# A nanobody against a Kocuria MoaD/ThiS protein

A lone phenylalanine stands between a pair of prolines and the short, glycine-ended tail of our target, a MoaD/ThiS family protein from Kocuria. It belongs to a site that also takes in strands, helical residues and several loops.

Here is the target: MTVHYFAAAKAARGVETEELDISDLGNGSPTTLADVLAHLGSAHTEGRASGKTLTEVFARCTFLVDGTSSRREDAVPSTGRLDIMPPFAGG

And here is the starting nanobody: QVQLQESGGGLVQAGGSLRLSCAASGTISIILAMGWYRQAPGKEREFVAAIDNDGSTAYADSVKGRFTISRDNAKNTVYLQMNSLKPEDTAVYYCAVEILDYEIDEFLFYWGQGTQVTVSS

A model of the two together, with the target as the first chain:
């Protein structure tokens, strides 16, 4: 799948996009958004911007899978697009 | 401190178009992204569109192909061109911005007071 990083997530990761093979991240189960985020956070532990790690930034992000807001427990497709967005949720 | 000023909302017939604008002002370190959310009465606020500082965009599936987000970095302004409007697009539209504040070394976000868009059938 293609991962697109926006704003603080892009600053924390240091790239705008990357291709990610998620086929084995679910460890025999369908890969979830949580599995993808855990993998990305463990693979990229540097505090690139403001000393914040990618995992720390993820805690406040909004996630779109193929343009639809998704929760961490939702399954994600291997060929889709993941947008890691700023925390523009209300409140 | 960052201030957001939305404009361009109003009443429009179905099939019509509107262009929303949002200007950011105040003490701004670095704008990372600007975007739009909307909230219809009795519903949760939902994502509409965003554009970051290098021009990358994202859209909610419900508006893809009809709405276009753009920016003018010199003016710290984001625009939302809304075409082929439908009654279900009726909502208060909120501008939002994420910045990196160098003084406190933090990612901060701000959003505006909103502008009403009403699409009549």
């Amino acid at each position: 799948m293609t991962v697109h990083y926006f704003a603080a997530a892009k600053a924390a990761r240091g790239v705008e996009t990357e291709e990610l093979d998620i086929s084995d991240l679910g460890n025999g189960s369908p890969t979830t958004l949580a599995d993808v985020l855990a993998h990305l956070g463990s693979a990229h532990t540097e505090g690139r911007a403001s000393g914040k790690t990618l995992t720390e930034v993820f805690a406040r992000c909004t996630f779109l899978v193929d343009g639809t807001s998704s929760r961490r427990e939702d399954a994600v497709p291997s060929t889709g697009r993941l947008d890691i967005m700023p925390p523009f949720a209300g409140g | 401190q960052v201030q957001l000023q939305e404009s361009g909302g109003g009443l429009v017939q179905a099939g019509g178009s509107l262009r929303l604008s949002c200007a950011a002002s105040g003490t701004i370190s670095i704008i990372l992204a600007m975007g739009w959310y909307r909230q219809a009465p009795g519903k949760e606020r939902e994502f509409v569109a965003a554009i970051d500082n290098d021009g990358s965009t994202a859209y909610a599936d419900s508006v893809k192909g009809r709405f276009t987000i753009s920016r003018d970095n010199a003016k710290n302004t984001v625009y939302l061109q809304m075409n082929s409007l439908k009654p279900e697009d009726t909502a208060v539209y909120y501008c939002a911005v994420e910045i990196l504040d160098y003084e406190i070394d933090e990612f901060l976000f701000y959003w505006g007071q909103g502008t009403q868009v009403t699409v009549s059938s």

Every complex we discuss is a computer model, and every binding outcome is a prediction drawn from those models, with nothing measured. Residues are numbered sequentially along each chain, without an antibody numbering scheme. Each candidate changes the best design so far, which we call the reference.

## 1. S56Y

We begin in the binder's CDR2, where Ser56 rests against the target's Phe6 and hydrogen-bonds to its Glu16. S56Y is predicted to be about neutral for binding. Tyrosine keeps both interactions and adds packing on Glu16, but CDR3 loses some contacts, which may cancel the gain. We keep serine.

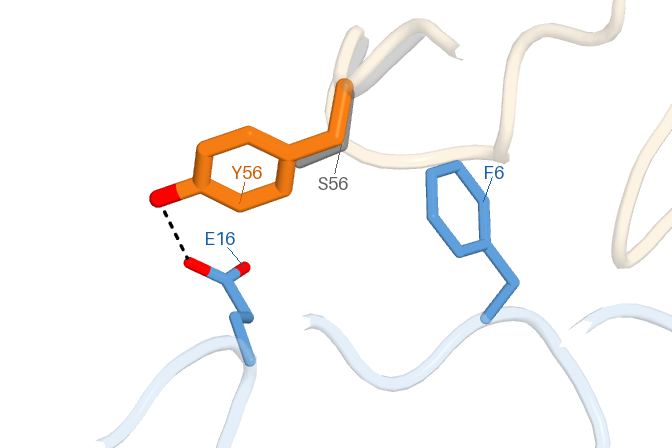
S56Y beside the target's Phe6 and Glu16, with the old side chain gray, the new one orange and target residues blue. Here and below, any dashes link polar atoms that lie close in one sampled model; the text follows the consensus of the predictions, so the two can differ.

## 2. D52H

Asp52, also in CDR2, touches the target's Phe6 and forms a salt bridge with its Lys10. Against the reference, D52H sharply lowers predicted affinity. No reliable pose emerges, so we can only infer that a bulkier ring without the negative charge suits Lys10 poorly. Aspartate stays.

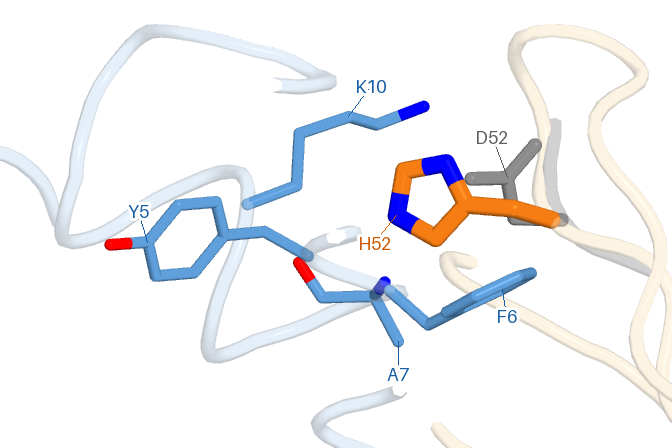
D52H laid onto the reference pose, near the target's Phe6, Ala7 and Lys10.

## 3. S56P

Now Ser56, with its contacts to the target's Phe6 and Glu16, becomes proline. The S56P variant's predicted affinity rises far above the reference. Proline packs on both residues and gives up the hydrogen bond. Contacts alone hardly explain the gain, but proline restricts the backbone and may hold CDR2 in a suitable shape. This is our new reference.

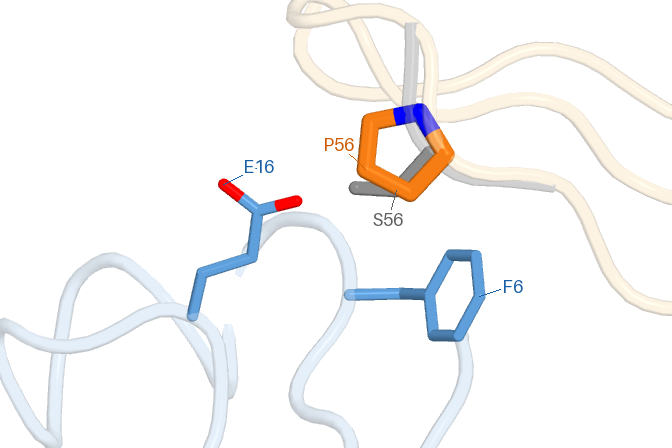
S56P with the target's Phe6 and Glu16.

## 4. F107N

In CDR3, Phe107 lies against the target's Ala8, Ala11, Ala49, Ser50 and Lys52. The bottom line on F107N is much poorer predicted binding. Asparagine only grazes Ala8, Lys52 and Arg60. A small polar group probably cannot replace a broad ring on this alanine-rich patch, and we keep phenylalanine.

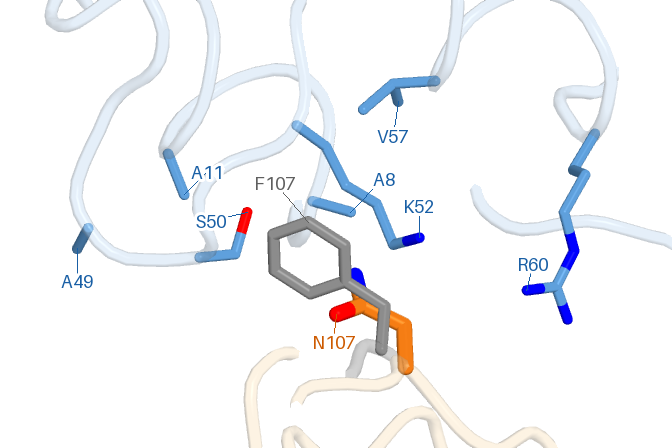
F107N among target residues including Ala8, Ala11, Ala49, Ser50 and Lys52.

## 5. E98V

Glu98 in CDR3 hydrogen-bonds to the backbone of the target's Ala8 and leans on its Pro86. Under E98V, modelled binding is far worse. Valine still touches Pro86 but cannot make the hydrogen bond, and the binder's Phe107 loses two alanine contacts. The spot seems to favor a long polar side chain, so glutamate remains.

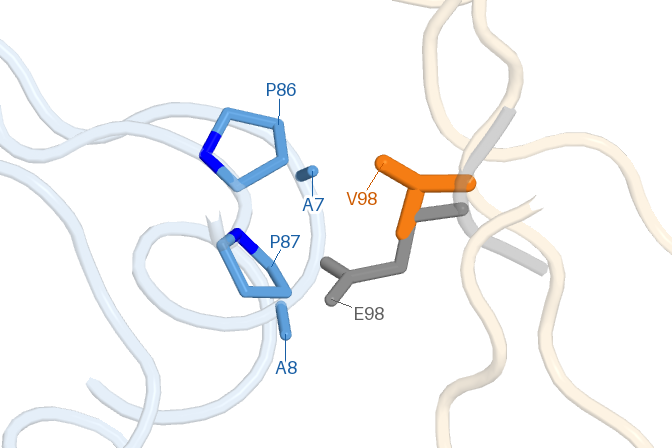
E98V near the target's Ala8 and Pro86.

## 6. F109L

Phe109 in CDR3 covers the target's Pro86, Pro87 and Phe88, the phenylalanine we opened with. With F109L on the binder, predicted affinity decreases relative to the reference. Leucine retains Pro87 and Phe88 but misses Pro86, perhaps because its branched side chain reaches less far. We set it aside.

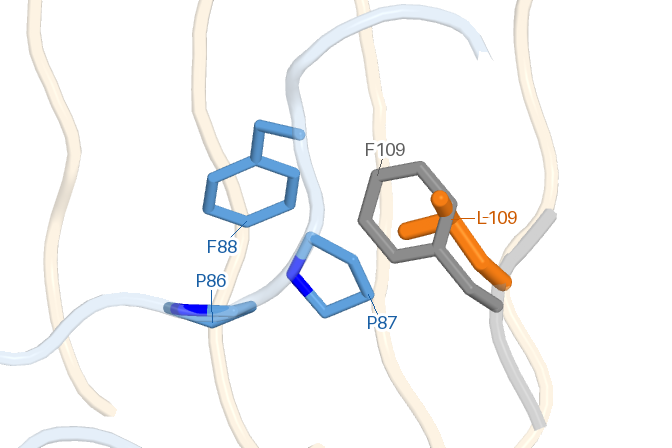
F109L against the target's Pro86, Pro87 and Phe88.

## 7. E98L

We return to Glu98, which meets the target's Ala8 backbone and Pro86, and try leucine. E98L is predicted to be strongly unfavorable for binding, and the model cannot place the binder with confidence. Like valine, leucine lacks both charge and a hydrogen-bonding group, which plausibly explains both results. Glutamate stays.

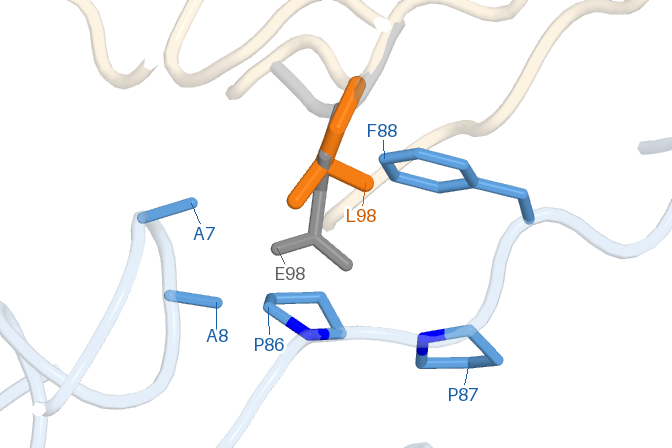
E98L near the target's Ala8, Pro86 and Phe88.

## 8. F109M

Next, methionine replaces Phe109 over the target's Pro86, Pro87 and Phe88. With the reference as the baseline, F109M raises predicted affinity. Methionine touches all three residues, as phenylalanine does, so the contacts alone do not explain the gain. Its flexible chain may follow this uneven surface more closely than a ring while reaching farther than leucine. We carry it forward.

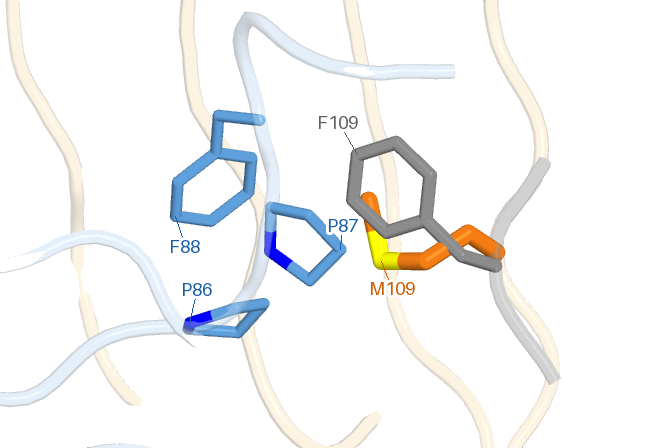
F109M against the target's Pro86, Pro87 and Phe88.

## 9. Y59M

Tyr59 in CDR2 only brushes the target's Leu64 and Gly67. The Y59M variant's predicted affinity stays about level with the reference. Methionine is just as peripheral, suggesting that this side chain contributes little to the interface. We retain tyrosine.

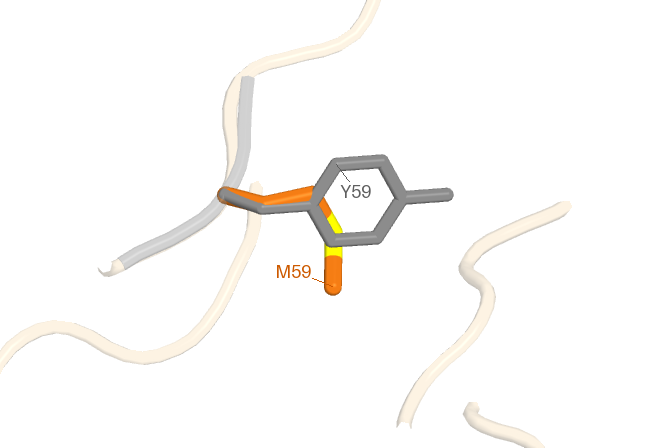
Y59M, with no target residue close enough to be drawn.

## 10. A58T

Its neighbor Ala58 sits against the target's Phe6. For A58T, the bottom line is improved predicted binding. Threonine keeps Phe6 and reaches Asp83, packing against it and forming a hydrogen bond. A side chain with both a methyl and a hydroxyl seems well matched to this mixed strand surface. The reference now includes Thr58.

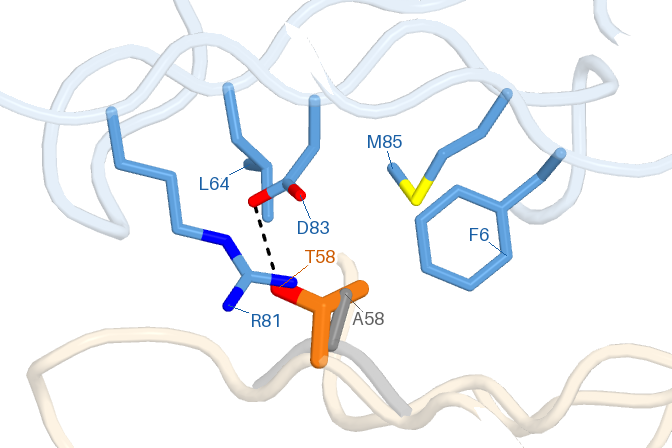
A58T with target residues including Phe6, Asp83 and Met85.

## 11. D52S

In the current reference, Asp52 touches the target's Phe6, pairs with Lys10 and hydrogen-bonds to the Ala7 backbone. Under D52S, predicted binding is much worse, with no dependable pose. Serine is small, so bulk cannot be the only problem at this position; the missing carboxylate is the likelier cause. We keep aspartate.

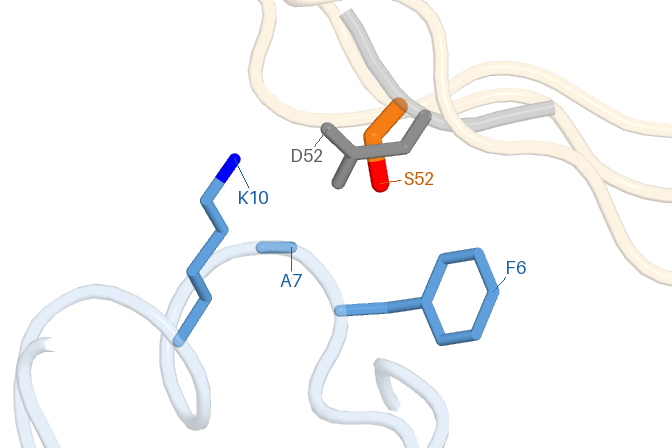
D52S near the target's Phe6, Ala7 and Lys10.

## 12. A33M

In CDR1, Ala33 makes only glancing contact with the target's Ala7 and Phe88. With A33M, computed affinity falls far below the reference. Methionine packs on Phe6, Ala7, Met85 and Pro86, yet the binder's Tyr37 and Arg45 lose the target's Ala89, and its Ala50 loses Phe88. The extra bulk may wedge the tail away, so alanine stays.

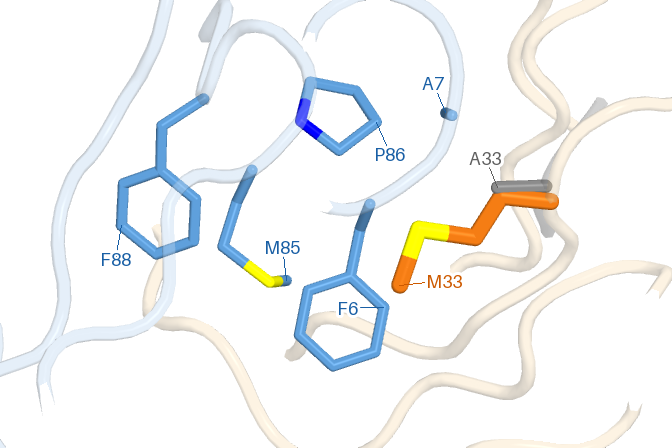
A33M among the target's Phe6, Ala7, Met85, Pro86 and Phe88.

## 13. L32F

Next door, Leu32 rests on the target's Ala7. L32F is predicted to be highly unfavorable for binding. Phenylalanine still touches Ala7, while CDR2 contacts rearrange and the framework loses contacts with the target's Phe88 and Ala89. The ring may shift how the binder sits, though the local contact gives no clear explanation. We keep leucine.

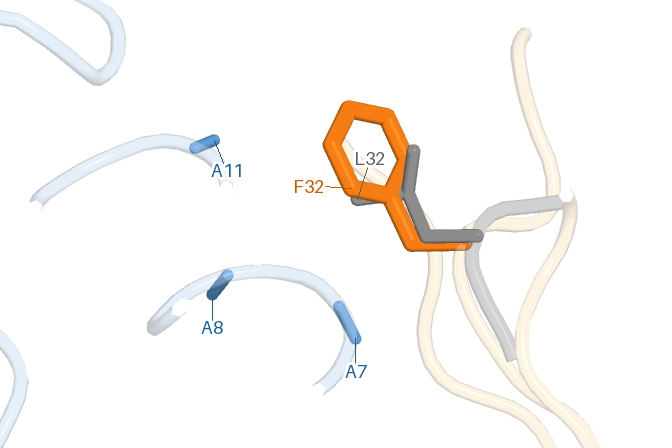
L32F beside the target's Ala7, Ala8 and Ala11.

## 14. D54T

Asp54 in CDR2 forms a salt bridge with the target's Lys10 but also lies near the like charge of Glu16. D54T keeps predicted affinity roughly at the reference level. Threonine hydrogen-bonds to both residues, and the binder's Asn53 gains a hydrogen bond to Lys10. These bonds and the relief from repulsion may offset the lost salt bridge. The reference stands.

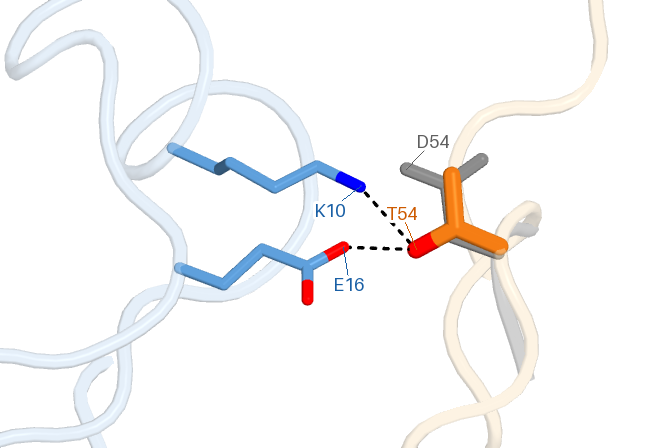
D54T with the target's Lys10 and Glu16.

## 15. L32V

Now Leu32, against the target's Ala7, becomes valine. The L32V variant's predicted affinity sinks far below the reference. Ala7 contact survives, but contacts with the target's Phe88 and Ala89 are again lost. Since larger and smaller replacements both fare badly, leucine's particular shape may help seat the binder. It remains.

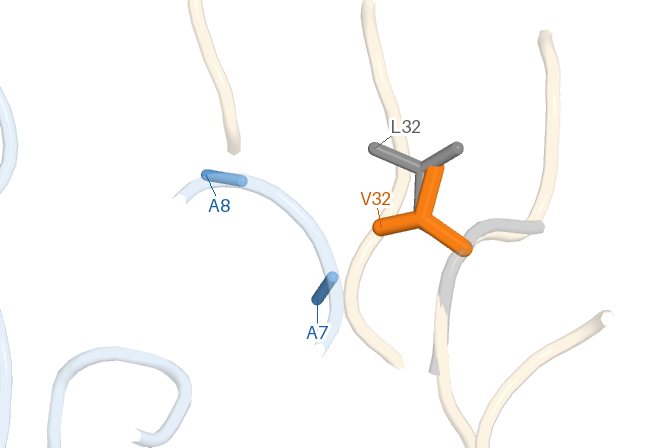
L32V beside the target's Ala7 and Ala8.

## 16. D52R

Here arginine replaces Asp52, the partner of the target's Phe6, Ala7 and Lys10. The bottom line on D52R is far poorer predicted binding, without a trustworthy pose. A positive charge probably repels Lys10, and, like histidine and serine, arginine removes the carboxylate. Aspartate stays.

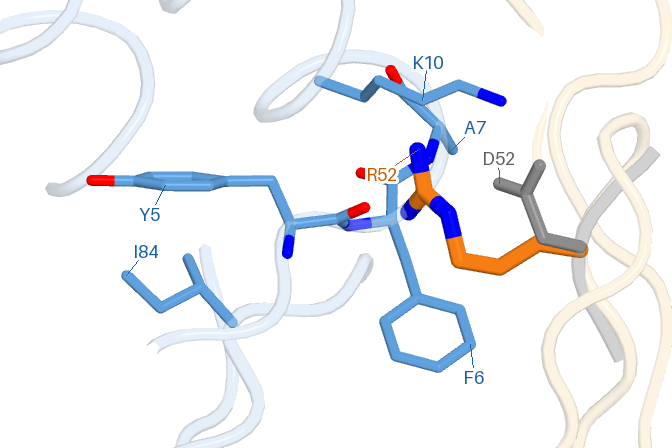
D52R laid onto the reference pose, near the target's Phe6, Ala7 and Lys10.

## What the predictions favor

The best design combines S56P, F109M and A58T. It has a confidently modelled interface and is predicted to bind far better than the starting nanobody.

Its sequence is: QVQLQESGGGLVQAGGSLRLSCAASGTISIILAMGWYRQAPGKEREFVAAIDNDGPTTYADSVKGRFTISRDNAKNTVYLQMNSLKPEDTAVYYCAVEILDYEIDEFLMYWGQGTQVTVSS

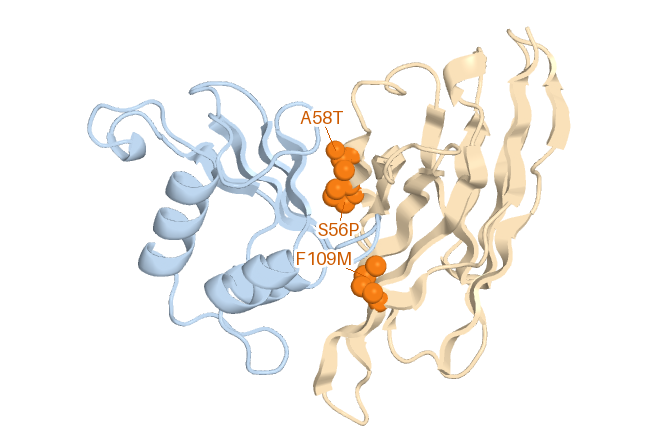
The final complex, with the target pale blue, the binder pale orange and the side chains that differ from the start as orange spheres.

Around the target's Phe6 and Lys10, the predictions favor aspartate at binder position 52, proline at 56 and threonine at 58, whose hydroxyl reaches the target's Asp83. Positions 54 and 59 tolerate the alternatives tried.

In CDR3, they favor a broad ring at 107 for the alanine-rich patch and flexible methionine at 109 along the target's prolines. Position 98 suits glutamate, which in the final model meets both the Ala8 backbone and Arg60. The target's Phe88 and Ala89 lie against binder residues including Tyr37, Arg45 and Phe47, none of which is changed in these candidates.

The models argue against removing the carboxylate at 52 or 98, putting a small polar residue at 107 or leucine at 109, enlarging Ala33, or resizing Leu32. Above all, they discourage changes that add local contacts while loosening the hold on the target's Phe88 and its tail.